Mutating a nanobody against a ribonuclease P protein

The target is the ribonuclease P protein component from Planctomycetota.

Target sequence: MSHTFPKSHHLLSSEQFDRVFAARKSRGDNRLVVYTLPNGLGHPRLGLVVSRKVGNAVVRNRWKRLLREAFRLNQHDLPAADIICLPRPKHTPTLESLSESLQALTRRKR

Starting nanobody, numbered sequentially rather than by an antibody scheme: AVQLQASGGGFVQPGGSLRLSCAASGFSIDFYDIGWFRQAPGKEREFVSAIAFLGDDTYYADSVKGRFTISRDNSKNTVYLQMNSLRAEDTATYYCARFGPDVDPDDLGQGGVDVWGQGTQVTVSS

Predicted structure:
Amino acid sequence: MSHTFPKSHHLLSSEQFDRVFAARKSRGDNRLVVYTLPNGLGHPRLGLVVSRKVGNAVVRNRWKRLLREAFRLNQHDLPAADIICLPRPKHTPTLESLSESLQALTRRKR
Amino acid sequence: AVQLQASGGGFVQPGGSLRLSCAASGFSIDFYDIGWFRQAPGKEREFVSAIAFLGDDTYYADSVKGRFTISRDNSKNTVYLQMNSLRAEDTATYYCARFGPDVDPDDLGQGGVDVWGQGTQVTVSS
């Protein structure tokens, strides 16, 4: 099983971010706000937006690293959607907690 | 089409004031950091100011702190730069810029810009 994070699974362009934000479909918990838009690609893609309110550069880089790792490890369980994650301030992330949030906040309702 | 339209430049005496406007179209400023850069003839384009989309955190180059104020009005999809106590060294073409959404907020240089507006000229001369 592959756990890579190739460039095709990144939201690399402003146009891609614009479309997801314009859809205004978000869900949140105490750790993340997540915006989603189905993409028709057969796999998810990840974008990250981390504000200064989350912490200093060391804290923000830890959030980015942990979110990318959570995405990489769980990507086969995520929907085929473009997913933008915005960390909430005043929370200490772990790989397990972010994996839980990412899966819960992107799960389709039945 | 994603666009930024800068306006409000002009001629002003030292000590005077100008207000620049940056109207966005094709996207919402609700989700993007927006800033201003300037370029004097023969010089590199330099960062002036930025406003973050989360909260109203503002950033300023040292050369303009206390004299310039960046603000935004999300209902008009517009960012403003109020420039007070203008000096001859503020003479430049001013560019409105949108930063990419995944650009680190500590890295607000030209390399993080994904949309440039057209320039507006500010000339400060006695």
């Amino acid at each position: 099983m592959s756990h890579t994070f190739p460039k095709s699974h990144h939201l690399l362009s402003s146009e891609q971010f614009d479309r997801v934000f314009a859809a205004r479909k978000s869900r949140g918990d105490n750790r993340l706000v997540v915006y989603t838009l189905p993409n028709g690609l057969g796999h998810p893609r990840l974008g990250l937006v981390v504000s200064r309110k989350v912490g200093n550069a060391v804290v923000r880089n830890r959030w980015k690293r942990l979110l990318r790792e959570a995405f990489r490890l769980n990507q086969h369980d995520l929907p085929a959607a473009d997913i933008i994650c915005l960390p909430r301030p005043k929370h200490t992330p772990t790989l397990e907690s972010l994996s839980e949030s990412l899966q819960a906040l992107t799960r389709r309702k039945r | 089409a994603v666009q930024l339209q800068a306006s409000g430049g002009g001629f002003v005496q030292p000590g005077g004031s100008l207000r620049l406007s940056c109207a966005a179209s094709g996207f919402s400023i609700d989700f993007y950091d927006i800033g201003w850069f300037r370029q004097a003839p023969g010089k590199e384009r330099e960062f002036v100011s930025a406003i973050a989309f989360l909260g109203d955190d503002t950033y300023y180059a040292d050369s303009v702190k206390g004299r310039f104020t960046i603000s935004r009005d999300n209902s008009k999809n517009t960012v403003y730069l109020q420039m007070n106590s203008l000096r001859a060294e503020d003479t430049a073409t001013y560019y409105c810029a949108r930063f990419g959404p995944d650009v680190d907020p500590d890295d607000l240089g030209q390399g993080g810009v994904d949309v440039w507006g057209q320039g507006t000229q500010v000339t400060v001369s006695s």

All structures and binding outcomes described here are computed predictions, not measurements.

1. The first candidate carries P101→F in the nanobody's CDR3, where the proline rests against F17 on a target helix. Against the starting design, our initial baseline, the mutation is predicted to make a poorer binder. No reliable pose emerges, so we cannot say what the phenylalanine touches. The likely difficulty is that there is too little room for a large aromatic ring beside target F17. The starting design remains the baseline.

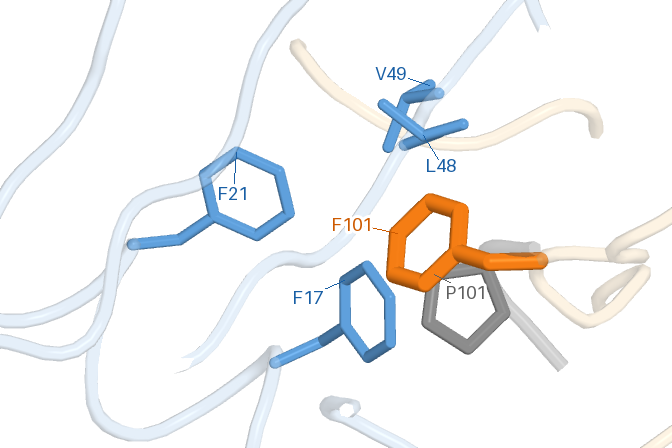
P101→F near target F17, F21, L48 and V49, with the old side chain in gray, the new one in orange and target residues in blue. The close-ups each come from a single predicted structure, whose polar contacts are dashed; a bond that most other predictions lack is treated as absent in the text.

2. F31→L changes a CDR1 phenylalanine that lies against two target aromatics, F21 and Y35. Predicted affinity declines from the baseline, and the mutation is dropped. The nanobody can no longer be placed with confidence. Leucine is still hydrophobic, but it is smaller and has no flat face, which suggests that this patch favors ring-against-ring packing over nonpolar character alone.

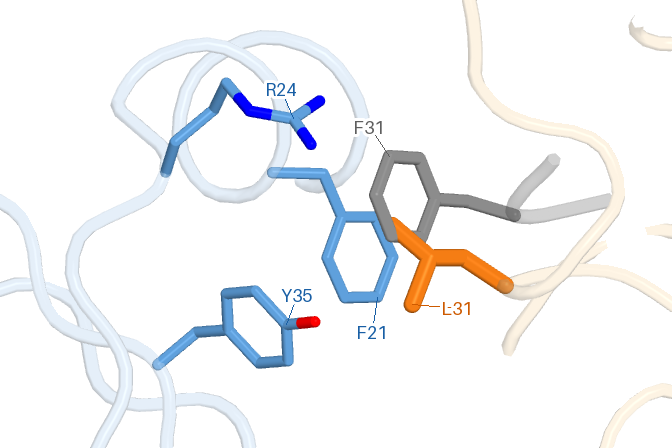
F31→L beside target F21, R24 and Y35.

3. In CDR3, D104→Y replaces an aspartate that forms a salt bridge with R60 on a target helix. With this mutation the complex is expected to form less readily than the baseline's, so D104 stays. The binding geometry is uncertain. Tyrosine can stack on an arginine in principle, but here that possibility seems a poor exchange for a compact negative charge.

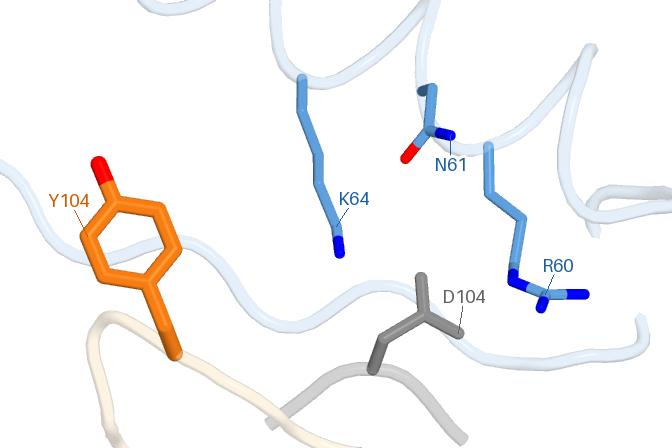
D104→Y laid onto the baseline's pose, with target R60, N61 and K64.

4. F53→R alters CDR2, where the phenylalanine makes hydrophobic contact with target V49 and L86. Compared with the baseline, this candidate is predicted to be a better binder. The arginine still lies against V49 but gives up L86. Elsewhere, nanobody P101 gains contact with target S14, while nanobody L54 loses contact with target S51. Arginine's long aliphatic stem may do the necessary packing while its charged tip stays solvated, letting the loops settle a little differently. The candidate becomes the baseline.

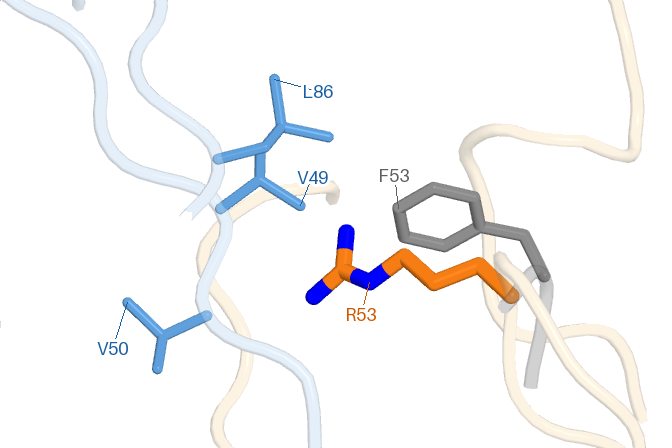
F53→R near target V49, V50 and L86.

5. R53→T exchanges that arginine, which leans on V49 in a target strand, for a short, branched, polar residue. Computed affinity falls far below the baseline, and R53 is retained. There is no trustworthy pose to inspect. Threonine probably cannot reach V49 as both phenylalanine and arginine do, and its branch next to the backbone may also constrain CDR2.

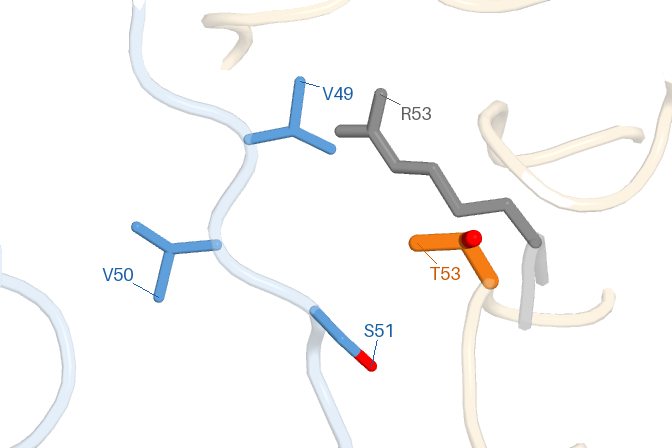
R53→T with target V49, V50 and S51.

6. R53→Q puts a neutral amide in place of the same arginine beside target V49. The modelled complex forms much less readily than the baseline's, so the arginine stays. Again the placement is unresolved. Glutamine is longer than threonine but has less reach than arginine and no charge. Together, the variants suggest that position 53 needs a large side chain with ample packing surface, though they do not cleanly separate size from charge.

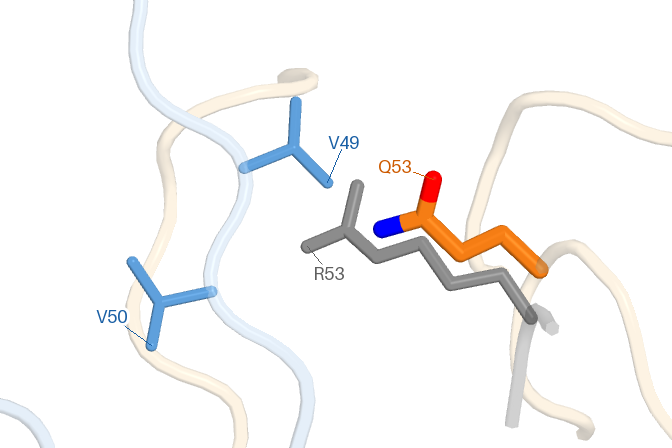
R53→Q next to target V49 and V50.

7. D106→E adds a methylene to a CDR3 aspartate that, in the baseline, forms salt bridges with target R52 and R60. The mutation is predicted to leave binding about the same. The glutamate keeps the bridge to R60 and loses the one to R52. A negative charge near R60 therefore seems to matter more than the exact length of the side chain. The baseline keeps D106.

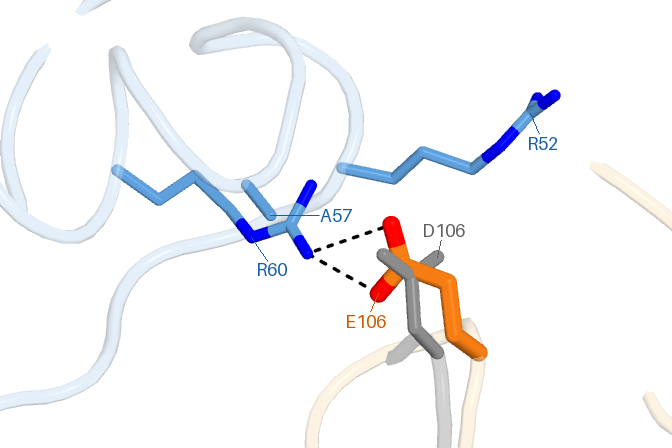
D106→E among target R52, A57 and R60.

8. D56→S removes a charge from CDR2, at an aspartate that only grazes target K53. Predicted affinity shows no real departure from the baseline. Serine has the same marginal contact with the lysine. An exposed pair of charges that hardly meet probably contributes little, which would explain why a small neutral residue does about as well. The mutation is not carried forward.

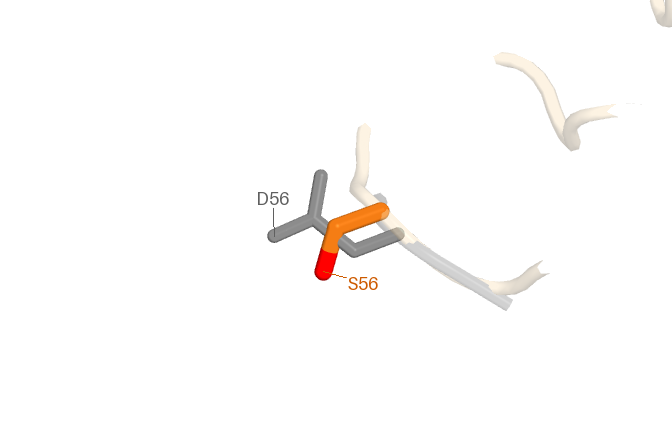
D56→S, with no target residue close enough to be drawn.

9. G100→N adds a side chain at a CDR3 glycine that has no consistent contact with the target. The complex is expected to form about as readily as the baseline's. The asparagine just brushes target S14. There appears to be room for it, but so light a touch brings no evident benefit, and G100 is kept.

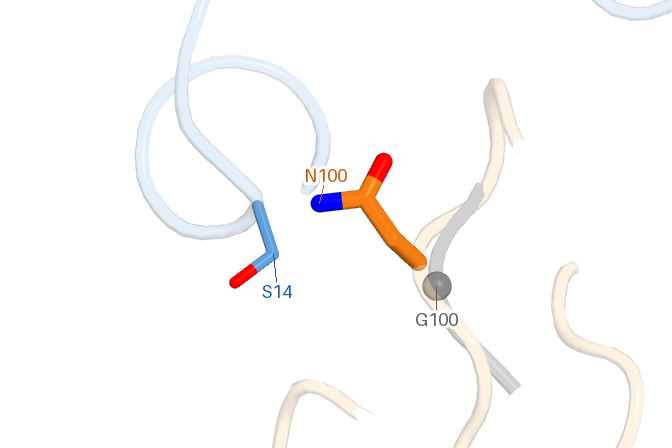
G100→N beside target S14.

10. R98→N changes the arginine at the base of CDR3, which forms a salt bridge with target D18. Relative to the baseline, the result is predicted to be a poorer binder, and R98 stays. The candidate has no well-defined pose. Asparagine can make hydrogen bonds, but it is short and neutral, so the simplest reading is that it cannot replace the charge pairing with D18.

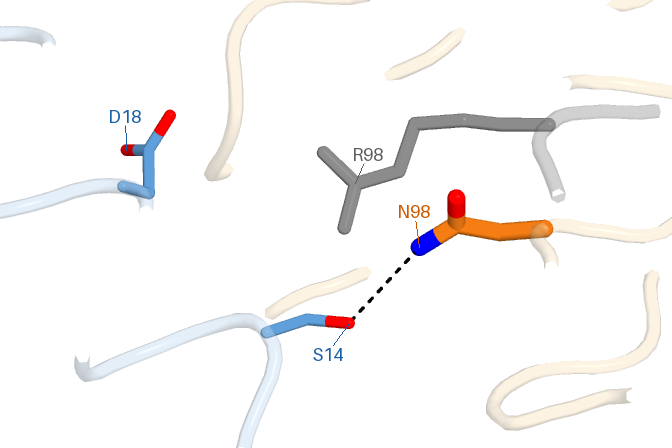
R98→N with target S14 and D18.

11. P105→Y replaces a CDR3 proline that nestles against target R52 and R60 and makes a backbone hydrogen bond to R52. Modelled affinity drops below the baseline, so the proline is retained. The placement is too uncertain to assign new contacts. Proline probably holds this stretch of backbone in a shape that suits both arginines, something a bulkier, less constrained tyrosine would struggle to do.

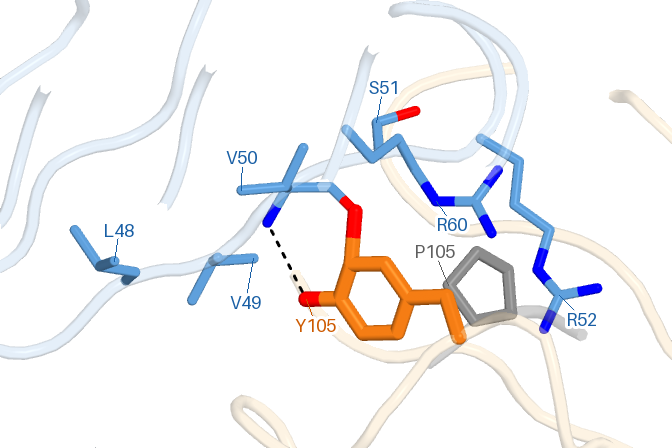
P105→Y alongside target L48, V49, V50, S51, R52 and R60.

12. P101→A trims the CDR3 proline that now touches both S14 and F17 of the target. With alanine here, the complex is predicted to form more readily than the baseline's. A101 keeps the F17 contact, and nanobody D102 now meets F17 too. The alanine no longer touches S14, while nanobody D114 trades its hydrogen bond to that serine for a packing contact. Since phenylalanine fares worse than proline here, a small side chain probably lets the loop sit more comfortably against the helix. P101→A joins F53→R in the baseline.

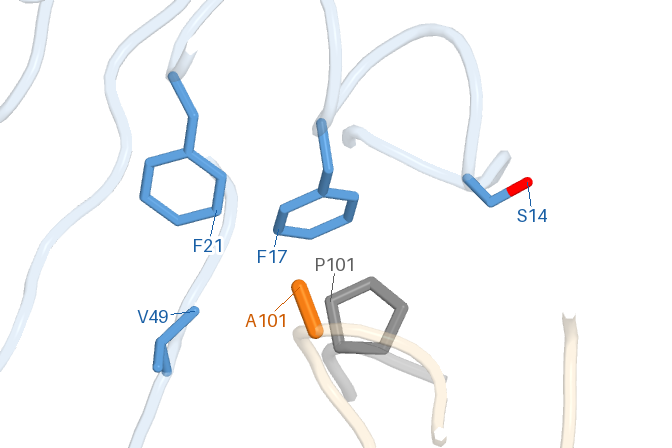
P101→A near target S14, F17, F21 and V49.

13. V103→G strips the side chain from a CDR3 valine that makes no sustained contact with the target. Against the baseline, this is predicted to give a weaker binder. Glycine makes no steady contact either, but the effects spread: nanobody Y59 loses its hydrogen bond to target R52, and nanobody D104 loses its salt bridge to target K64. Nanobody D114 also reverts from packing to hydrogen bonding with target S14. The valine plausibly braces the loop, whereas glycine loosens it. V103 stays.

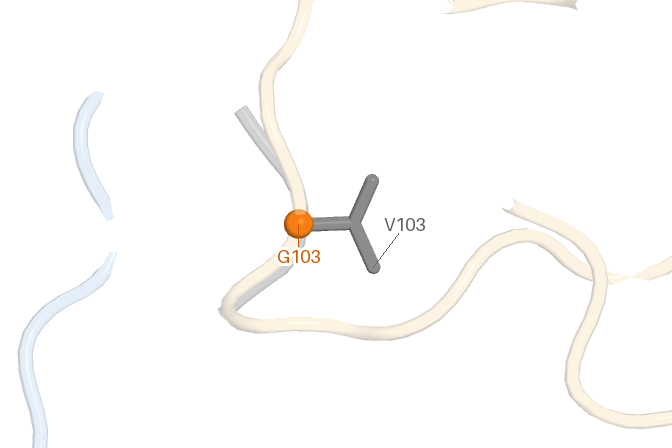
V103→G, with no target residue near enough to show.

14. A52→D introduces a negative charge in CDR2, at a nanobody alanine with no persistent target contact. Computed affinity improves over the baseline. The aspartate also stays clear of the target, and the only new contact is between nanobody A101 and target F21. The contacts do not really explain the gain. The charge might help position the neighboring R53 or complement the target's basic surface from a distance, but both ideas are conjecture. A52→D is added to the baseline.

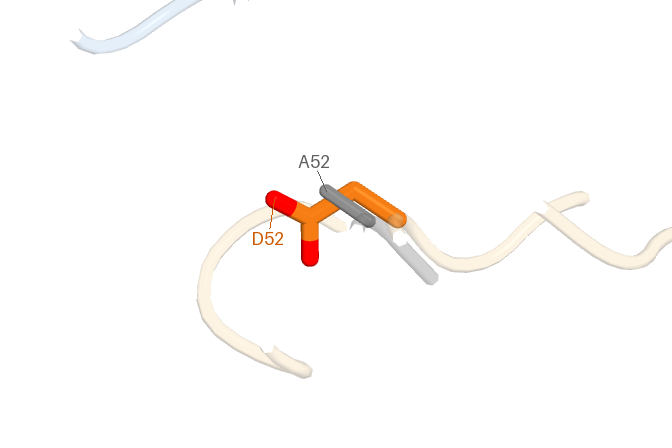
A52→D, with no target residue within drawing range.

15. D30→R reverses the charge of a CDR1 aspartate that lies just within reach of target R24. The complex is expected to form far less readily than the baseline's. The new arginine brings its positive charge close to R24, making repulsion the likely cause. Even a residue with very little direct contact can be sensitive to the charge across from it. D30 is kept.

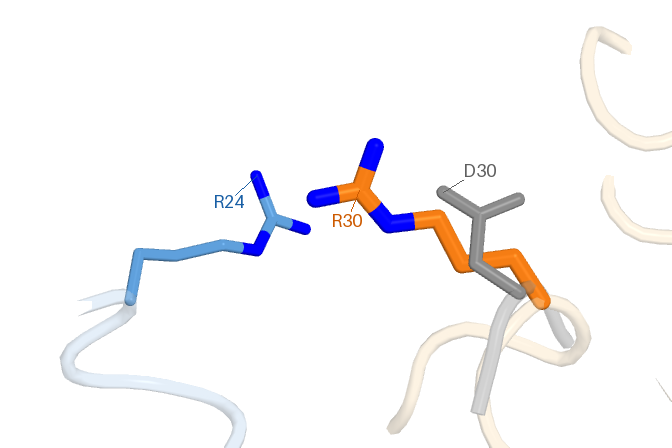
D30→R opposite target R24.

16. P105→L puts an aliphatic side chain in place of the CDR3 proline that contacts target R52 and R60 and hydrogen bonds to R52 through its backbone. The candidate is predicted to bind less well than the baseline. Leucine only skims R52, and both the hydrogen bond and the R60 contact disappear. With tyrosine also unfavorable, the proline's compact ring and backbone geometry look more important than hydrophobic bulk. P105 remains.

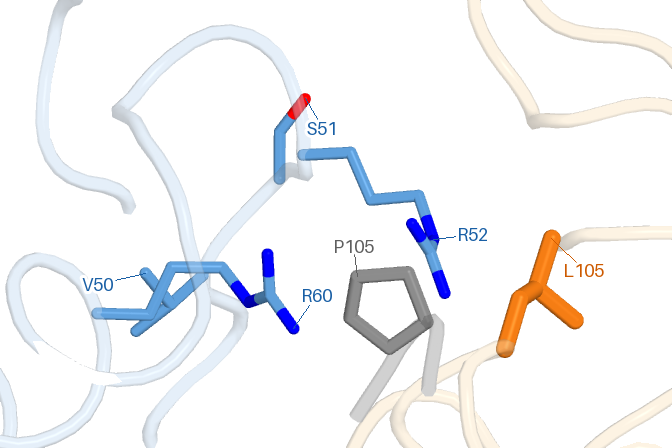
P105→L near target V50, S51, R52 and R60.

17. Y32→K replaces a CDR1 tyrosine that hydrogen bonds to target D18 and lies against target F21. Predicted affinity declines steeply from the baseline, and the mutation is discarded. No dependable pose is found. Lysine could in principle pair with D18, but the site probably needs what tyrosine supplies in one rigid piece: a ring for F21 and a well-placed hydroxyl for D18.

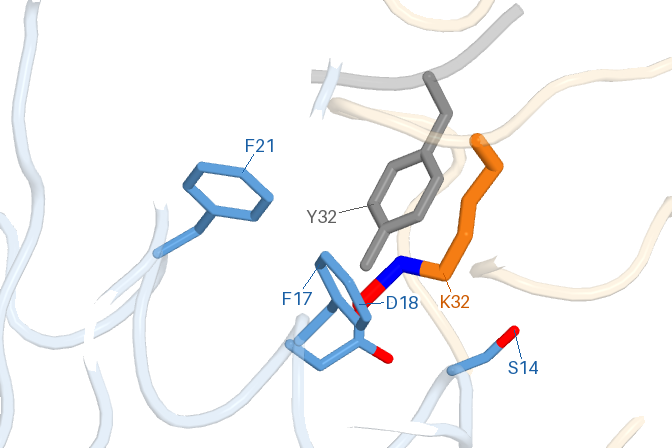
Y32→K with target S14, F17, D18 and F21.

18. R98→T substitutes a small hydroxyl-bearing residue for the CDR3 arginine paired with target D18. The modelled complex forms much less readily than the baseline's, so R98 is retained. The nanobody's position on the target is again uncertain. Threonine, like asparagine, lacks both the reach and the positive charge, which supports the idea that the salt bridge to D18 anchors this side of the interface.

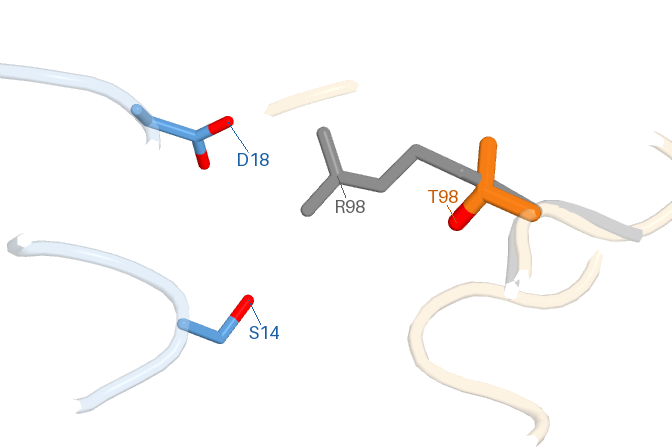
R98→T laid onto the baseline's pose, with target S14 and D18.

The best design overall is candidate 14, which carries A52→D + F53→R + P101→A. It is predicted to bind far better than the starting nanobody, and its interface is modelled with confidence.

Final sequence: AVQLQASGGGFVQPGGSLRLSCAASGFSIDFYDIGWFRQAPGKEREFVSAIDRLGDDTYYADSVKGRFTISRDNSKNTVYLQMNSLRAEDTATYYCARFGADVDPDDLGQGGVDVWGQGTQVTVSS

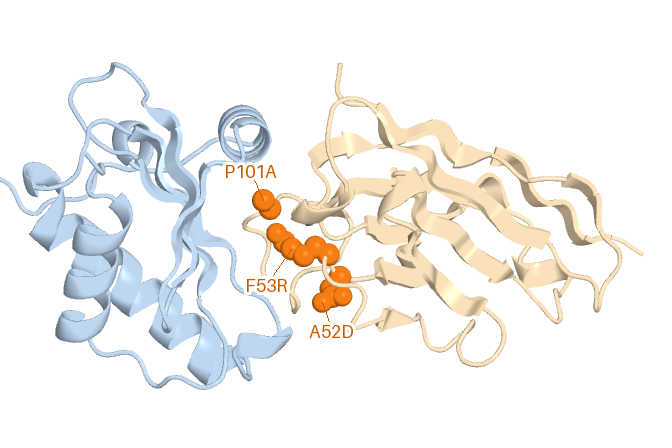
The whole final complex, with the target in pale blue, the nanobody in pale orange and the side chains that differ from the start as orange spheres.

The predictions favor a binder that serves two different patches of this target. The first is built around the helix bearing S14, F17, D18 and F21. Here the nanobody needs aromatics in CDR1, with F31 against target F21, R24 and Y35, and Y32 engaging target F21 and D18. It also needs the long, positive R98 to pair with D18. A small residue suits position 101, where alanine fits against target F17 and F21, supported by nanobody D102 on F17 and D114 on S14.

The second patch is basic, comprising target R52, K53, R60 and K64, and it favors an acidic, well-shaped CDR3. Nanobody D104 pairs with R60 and K64, and D106 with R52 and R60, although glutamate is tolerated at 106. Between them, P105 fits against both arginines, while nanobody Y59 adds a hydrogen bond to R52. In the final model, nanobody L54 touches K53 and D56 forms a salt bridge with it, though serine at 56 does about as well in an earlier baseline.

Some preferences lie outside the main contacts. Arginine is the best residue tried at nanobody position 53, even though its contact with target V49 is not a feature of the final interface. Aspartate at 52 and valine at 103 are favored without steadily touching the target. The predictions argue against bulk at 101, shorter neutral residues at 53 or 98, glycine at 103 and a positive charge at 30 facing target R24, and against giving up the CDR1 aromatics, the charge at 104 or the proline at 105.